The target is an SRPBCC domain-containing protein from Dikarya: MAPKIRSEIEISRPPAEVRSVFFDFSRYPEWHTGFNIAGHKGPETTKGDKLSVNAGGFKFSPTVLANSTEEFRWIGSIPYIFEGEHYFRFEESKQTPGGTTFINGEDFAGLLSFLYGPTWSSGKQTLNMFQAFNESLKKRVEGA

The starting binder is a nanobody: EVQLVESGGGLVQAGGSLRLSCVASGITLSDHILAWYRQPPGNERDWVATIALDITYYADSVKGRFTVSRDNAKNTLYLQMNSLEPEDTATYYCWDYNNFIWGQGTLVTVSS

This is the structural model for those sequences.
């Protein structure tokens, strides 16, 4: 079974506010390090658009699969390593009244994708990176 | 801090061989997904080879000529380059997919 990574965090702000901060990609350096998205239309980014992503100095160009009020999803690949669908969801929280359950995950495929399973260092580190992003987004949205 | 440091580059005649090394400090590489990339003058970085555990993959342009390997006791990634061609001229970088870090690069120049 191909690996899946899923993380979530409760944010005490409505999904629209979380989404608004999320899509303000040019301001990411103000609150999160090591991740930059260019070649985008902000919240108007749509299926078929190619993004230019720089993660820790590694550049790749995912293609947007979906952008709805509930989910932003892209597909990217590292040739000869894996293909991954990375998704972000902005769900009304059932735990936090008026808040958001923010979900950050990835579905992997490809010959080396097994290394992104939960017992491998690649999978564990990817989960940690997702969790760090989630915490940064929460702090930014809930504000100073 | 975590660092990757490449060495072993230089000037070599076409048909020759070089062995590149990438030594890690601040991390243990043994179960990491590691790769070599190269950046020809005036171009983007191109993938060369990947090693994960004992599994290796190579770009078509280097298959049969290059071999990636690792020595876990020395915390070192290697690239053995044989039958070098002028088109192999580039700065070679090691990459750790687990930590998202590059080395500083080592220049290989292949003269005809």
């Amino acid at each position: 079974m191909a690996p899946k990574i899923r993380s979530e965090i409760e944010i005490s702000r409505p999904p629209a506010e979380v989404r608004s901060v999320f899509f303000d990609f040019s301001r990411y350096p103000e609150w999160h390090t090591g991740f930059n998205i260019a070649g985008h239309k902000g919240p108007e980014t749509t299926k078929g658009d190619k993004l230019s992503v720089n993660a820790g100095g590694f550049k790749f160009s995912p293609t947007v699969l979906a952008n709805s009020t509930e989910e932003f999803r892209w597909i990217g690949s590292i040739p000869y390593i894996f293909e991954g669908e990375h998704y972000f969801r902005f769900e009304e929280s059932k735990q936090t009244p008026g808040g958001t359950t923010f979900i950050n995950g990835e579905d992997f495929a490809g010959l080396l994708s097994f290394l992104y399973g939960p017992t491998w260092s690649s999978g564990k580190q990817t989960l940690n990176m997702f969790q760090a992003f989630n915490e940064s987004l929460k702090k930014r949205v809930e504000g100073a | 801090e975590v660092q990757l440091v490449e060495s072993g580059g230089g000037l070599v005649q076409a048909g020759g061989s070089l062995r590149l090394s990438c030594v890690a400090s601040g991390i243990t590489l043994s179960d990491h997904i590691l790769a070599w990339y190269r950046q020809p003058p005036g171009n983007e970085r191109d993938w060369v080879a990947t090693i994960a555990l004992d599994i290796t993959y190579y770009a078509d342009s280097v298959k049969g000529r290059f071999t990636v390997s690792r020595d876990n006791a020395k915390n070192t990634l290697y690239l053995q380059m044989n039958s070098l061609e002028p088109e192999d001229t580039a700065t070679y970088y090691c990459w750790d997919y687990n930590n998202f870090i590059w080395g500083q690069g080592t220049l290989v120049t292949v003269s005809s």

The site is largely hydrophobic, with target F58, I78 and I81 on strands, Y80, L111, L112 and W120 in loops, and F114, L115, Y116 and M129 in helices. Target S121, S122 and Q125 add a polar patch. Numbering is sequential along each chain and follows no antibody scheme. Every structure and outcome here comes from computation rather than experiment.

Q: Does binding get worse or better with Y57L, in the binder's CDR2?

A: Better, by prediction. The tyrosine rests against target Y80 and L112, while leucine keeps Y80 and meets L111 instead. Binder N98 also moves a hydrogen bond from target S122 to Q125. Leucine may fit these loops more comfortably, and it is carried forward.

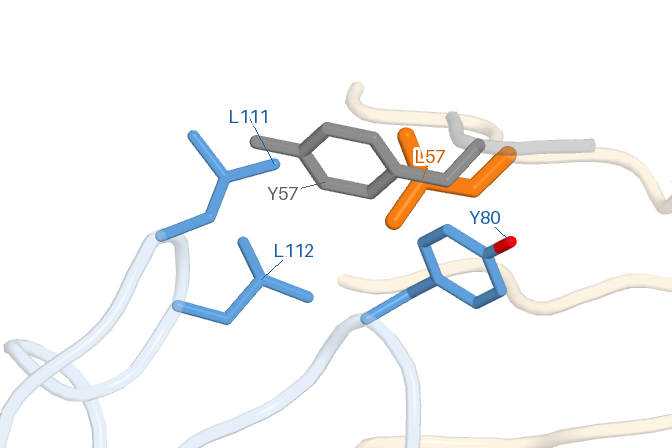
Binder Y57L beside target Y80, L111 and L112, with the old side chain gray, the new one orange and target residues blue. Dashes in these pictures mark polar contacts in a single prediction; a bond that most other predictions lack is treated as absent in the text.

Q: Suppose I33L, T50E and N99L enter the binder together. What happens?

A: Predicted binding weakens sharply. Beforehand, binder I33 contacts target I81, L115 and Y116, binder T50 also meets I81, and binder N99 only grazes target Q125. The variant cannot be placed reliably. A charge beside hydrophobic I81 is a plausible cost, but it is not tested separately.

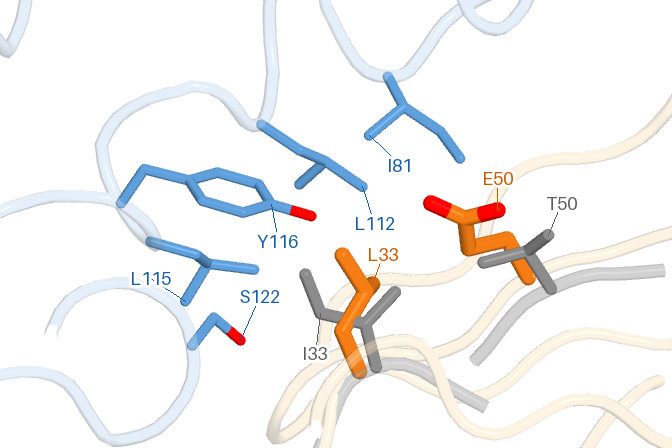
Binder I33L and T50E near target I81, L115 and Y116.

Q: Combining I33L, L57Q and Y97H would impair recognition of the target. True?

A: True, according to the prediction. Binder L57 lies against target Y80 and L111, and binder Y97, in CDR3, against target F58, I78 and I81. More polar replacements may suit these patches poorly, though there is no dependable structure to check, and I33L could also contribute.

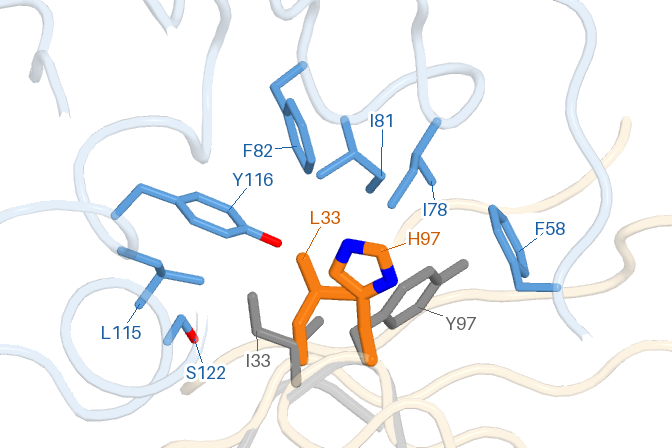
Binder I33L and Y97H near target F58, I78, I81, L115 and Y116.

Q: What happens to binding if we go with F100M in CDR3?

A: It is predicted to stay roughly unchanged. Both side chains contact target A55 and M129, so flexible, nonpolar methionine seems able to stand in for the ring. The best design so far keeps F100.

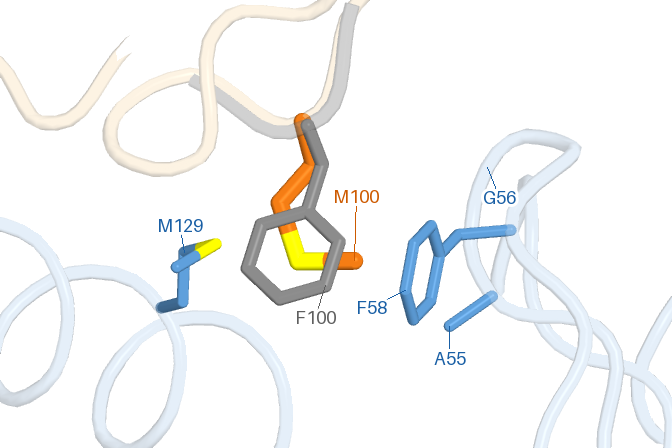
Binder F100M beside target A55, F58 and M129.

Q: Does a binder with I33W, T50L and L57W retain less affinity than the best design so far?

A: Yes, its predicted affinity is far lower. The original residues together cover target Y80, I81, L111, L115 and Y116. Each replacement is larger, so crowding is a reasonable guess, but no convincing bound arrangement emerges.

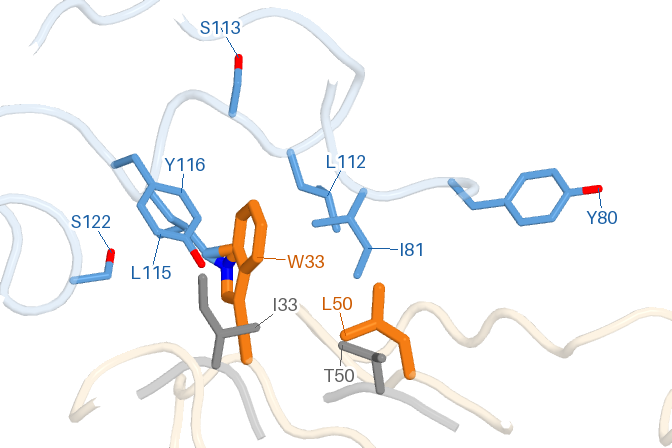
Binder I33W and T50L near target Y80, I81, L115 and Y116.

Q: Is binding worse or better with I33V, A52G and F100K?

A: Much worse, the prediction says, and the binder's placement becomes uncertain. The first two changes trim side chains near target L115, while lysine puts a charge where phenylalanine meets target A55 and M129. Any of these could undermine hydrophobic packing.

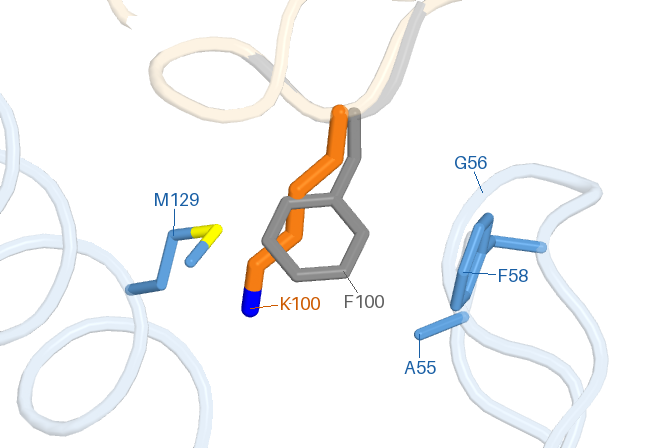
Binder F100K, laid onto the earlier design's pose, near target A55, F58 and M129.

Q: Suppose W95L is introduced into CDR3. How does binding respond?

A: It is expected to weaken. Leucine still touches target F58, as tryptophan does, but binder Y37 loses that same partner. Hydrogen bonds also disappear between binder W102 and the target G57 backbone, and between binder N98 and target S121, although new contacts form with target W120 and S122. The large ring may help hold its neighbours in place.

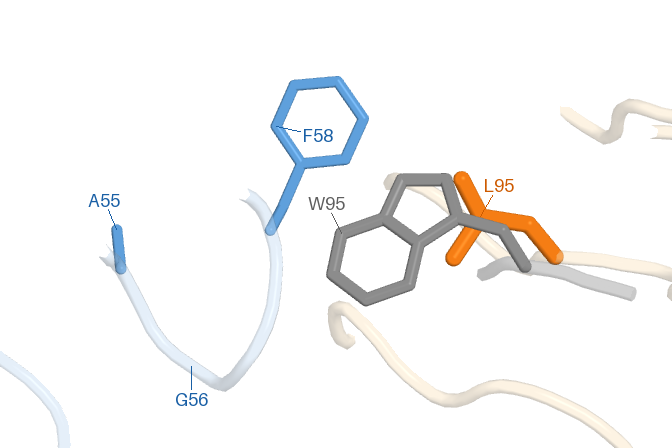
Binder W95L beside target A55, G56 and F58.

Q: L53F, in CDR2, would impair recognition. True?

A: True, modelled recognition suffers. Binder L53 nestles among target F114, L115 and W120. Phenylalanine is also hydrophobic but may be too bulky here, an inference with no reliable structure of the variant behind it.

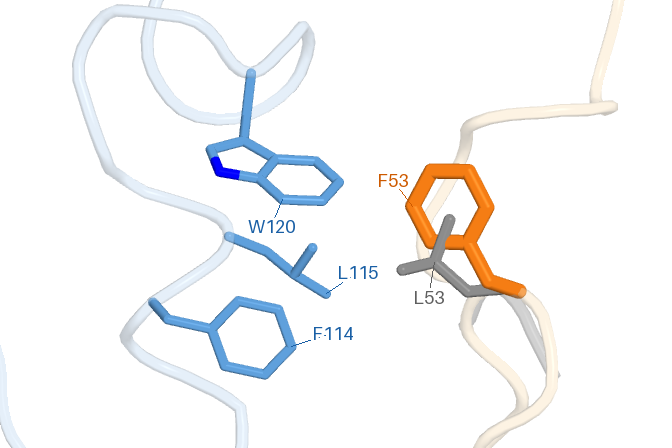
Binder L53F beside target F114, L115 and W120.

Q: What if we go with Y97I in the binder?

A: Predicted binding gets weaker. Tyrosine spans target F58, I78 and I81, whereas isoleucine reaches only I81. Binder Y37, N98 and F100 also lose contacts with target F58, Q125 and A55, respectively. This patch appears to need the reach of a broad ring as well as hydrophobicity.

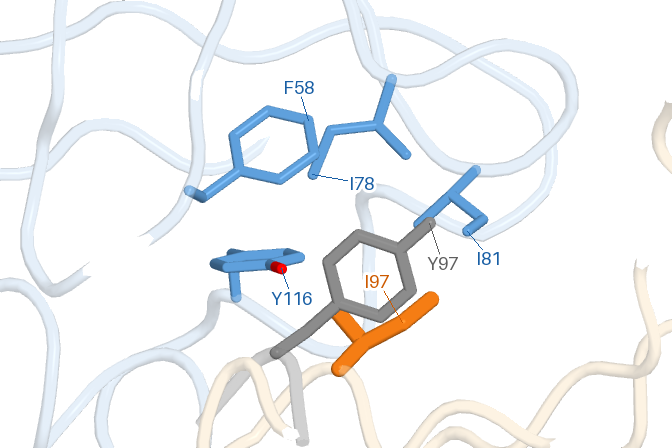
Binder Y97I beside target F58, I78 and I81.

Q: Does the N98T variant, changed in CDR3, retain less affinity than the best design so far?

A: No, it is predicted to hold far more. Asparagine hydrogen-bonds to target S121 and Q125, while threonine sits against S121 and S122 and hydrogen-bonds to S122. Binder D31 also gains contact with target W120 and a hydrogen bond to the S121 backbone. The compact, hydroxyl-bearing side chain may let this helix settle closer. N98T is kept alongside Y57L.

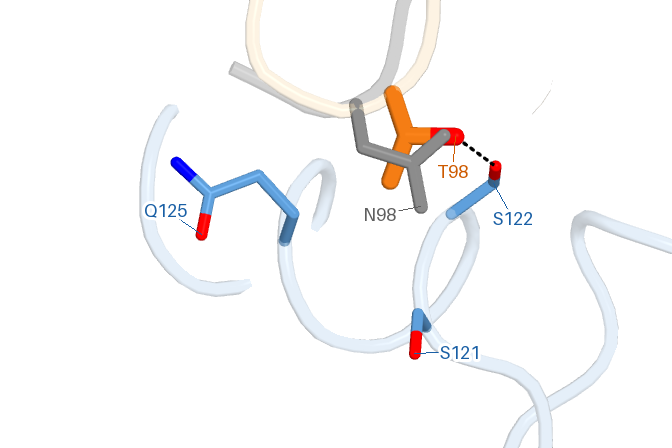
Binder N98T beside target S121, S122 and Q125.

Q: Can you tell whether binding gets worse or better with I33Y in CDR1?

A: Far worse, as computed. Tyrosine keeps isoleucine's contacts with target I81, L115 and Y116, adds L112 and S122, and hydrogen-bonds to the backbone of L112 and L115. Binder L57 loses target L111, but the contacts hardly explain so large a drop. Accommodating the ring may strain the interface.

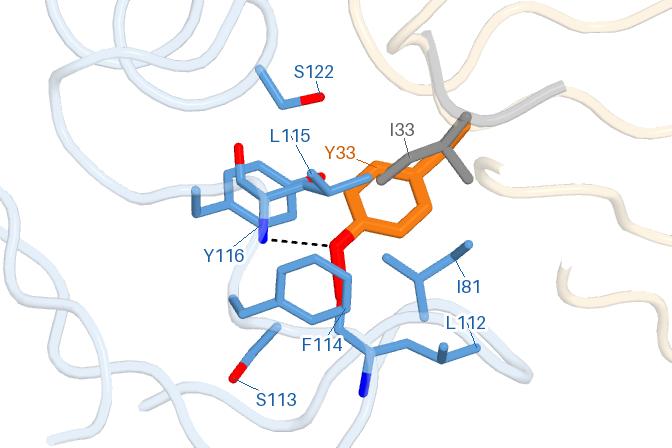
Binder I33Y among target I81, L112, L115, Y116 and S122.

Q: Suppose the binder receives N99S. What becomes of its binding?

A: Little change is predicted. This CDR3 asparagine only brushes target Q125, and serine finds no lasting partner, so there seems little to gain or lose. The best design so far keeps N99.

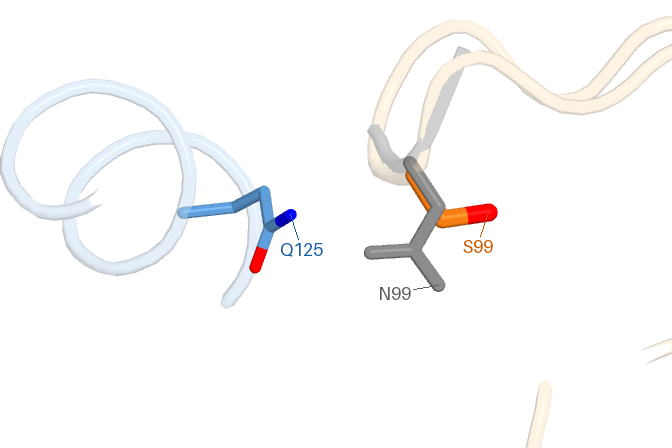
Binder N99S near target Q125.

Q: T56K, in CDR2, would impair recognition. True?

A: Not true; computed recognition stays steady. Neither threonine nor lysine engages the target consistently, which probably explains why the charge is tolerated. The change is not kept.

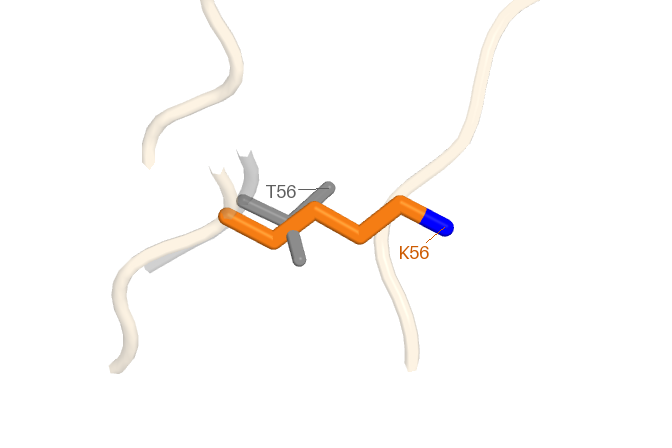
Binder T56K, with no target residue close enough to be drawn.

Q: What happens if we go with L57I, Y97F and T98Q?

A: Modelled binding gets much weaker, with no trustworthy placement of the binder. The longer glutamine may disrupt the fit of binder T98 against target S121 and S122, and isoleucine may sit differently by target Y80 and L111. The separate effects of the three changes remain unknown.

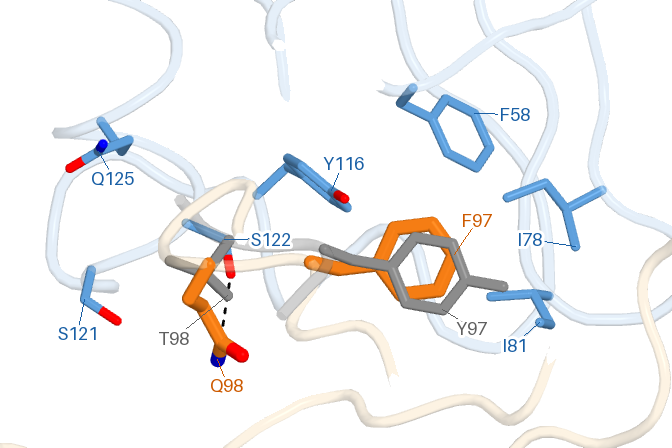
Binder Y97F and T98Q near target F58, I78, I81, S121 and S122.

Q: Does a binder with Y97F, N99S and F100M retain less affinity than the best design so far?

A: No, its predicted affinity is higher. Binder F97 keeps target F58, I78 and I81, and binder S99 has no stable contact. Binder M100 keeps target A55 and M129 but lacks the contact with target F58 that phenylalanine makes in this background. Dropping a hydroxyl beside a hydrophobic patch could help, and the other two changes look neutral singly, but Y97F is not tested alone. All three are carried forward and share the credit.

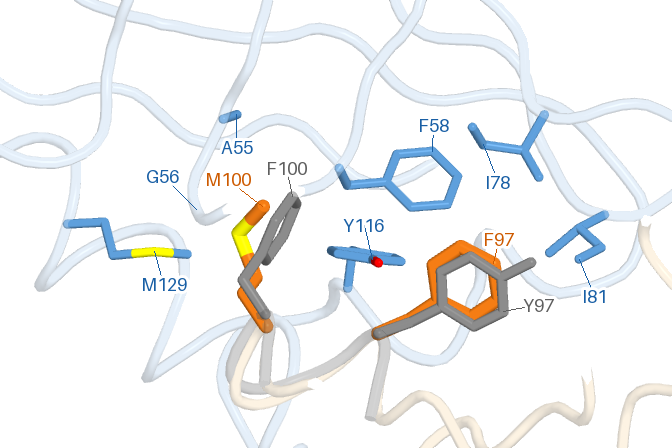
Binder Y97F and F100M near target A55, F58, I78, I81 and M129.

Q: Does binding get worse or better with D31Q, L57I and F97N?

A: Much worse, by prediction. Binder Q31 keeps target W120 but loses aspartate's hydrogen bonds to S121. Binder I57 only skims target L111 and its neighbours. Binder N97 trades the ring's hydrophobic contacts for a hydrogen bond to target Y116. Each loss may contribute.

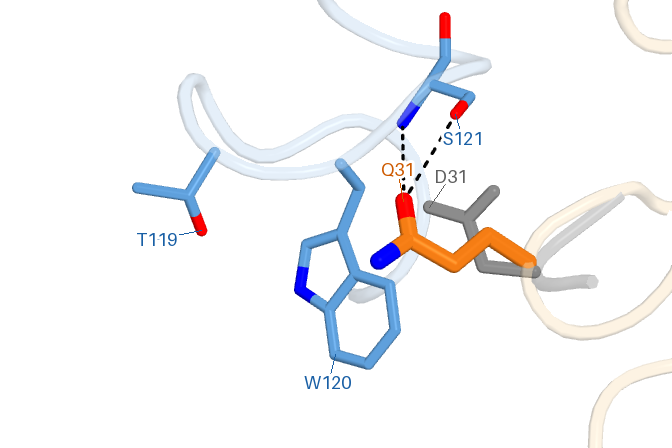
Binder D31Q beside target T119, W120 and S121.

Q: Suppose L57V, F97Y and M100Q are introduced. What happens to binding?

A: It is expected to weaken greatly. Binder V57 touches target Y80 instead of L111, binder Y97 keeps the ring's partners, and binder Q100 holds target M129 but exchanges A55 for G56. A shorter side chain and added polarity may loosen the packing, though these modest shifts do not identify a cause.

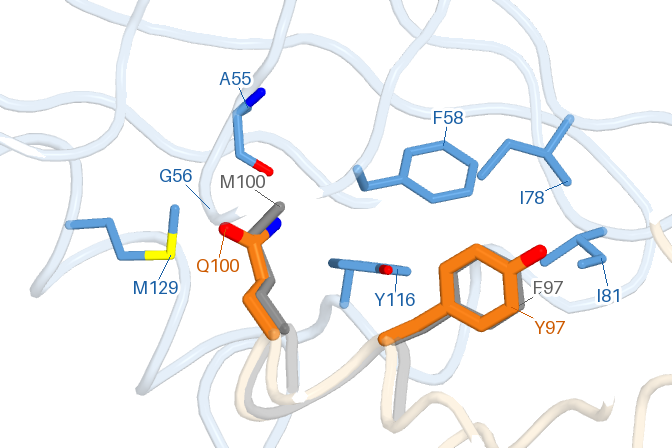
Binder F97Y and M100Q near target A55, G56, F58, I78, I81 and M129.

The best design overall carries Y57L, Y97F, N98T, N99S and F100M, and is predicted to bind far better than the start, with a confidently modelled interface: EVQLVESGGGLVQAGGSLRLSCVASGITLSDHILAWYRQPPGNERDWVATIALDITLYADSVKGRFTVSRDNAKNTLYLQMNSLEPEDTATYYCWDFTSMIWGQGTLVTVSS

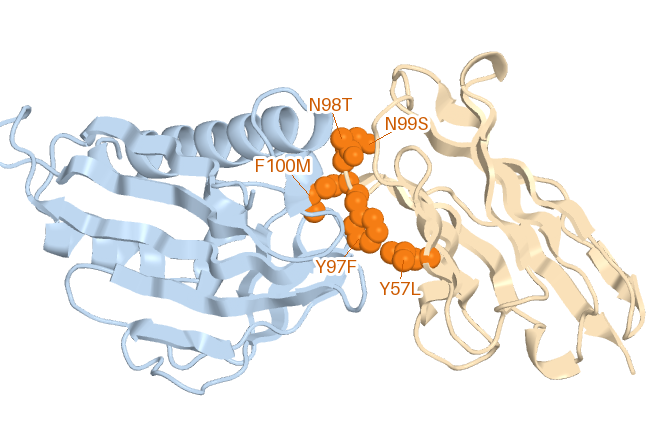
The whole final complex, with the target pale blue, the binder pale orange and side chains that differ from the start as orange spheres.

Against this target, the predictions favor hydrophobic side chains of well-matched size. Aromatic binder W95 and F97 meet target F58, supported by framework Y37 and W102, and F97 also reaches target I78 and I81. Medium aliphatic side chains suit binder positions 33, 53 and 57, which face the stretch from target L111 to W120. At binder position 100, either methionine or phenylalanine covers target A55 and M129. For target S121 and S122, the favored partners are short hydrogen-bonding residues, binder D31 and T98.

The predictions disfavor rings in place of binder I33 or L53, and smaller aliphatic residues at 95 or 97. Charged or strongly polar replacements at binder 50, 57, 97 and 100 also fare poorly, though only combined changes support that warning. Binder positions 56 and 99, which scarcely meet the target, tolerate the substitutions tried.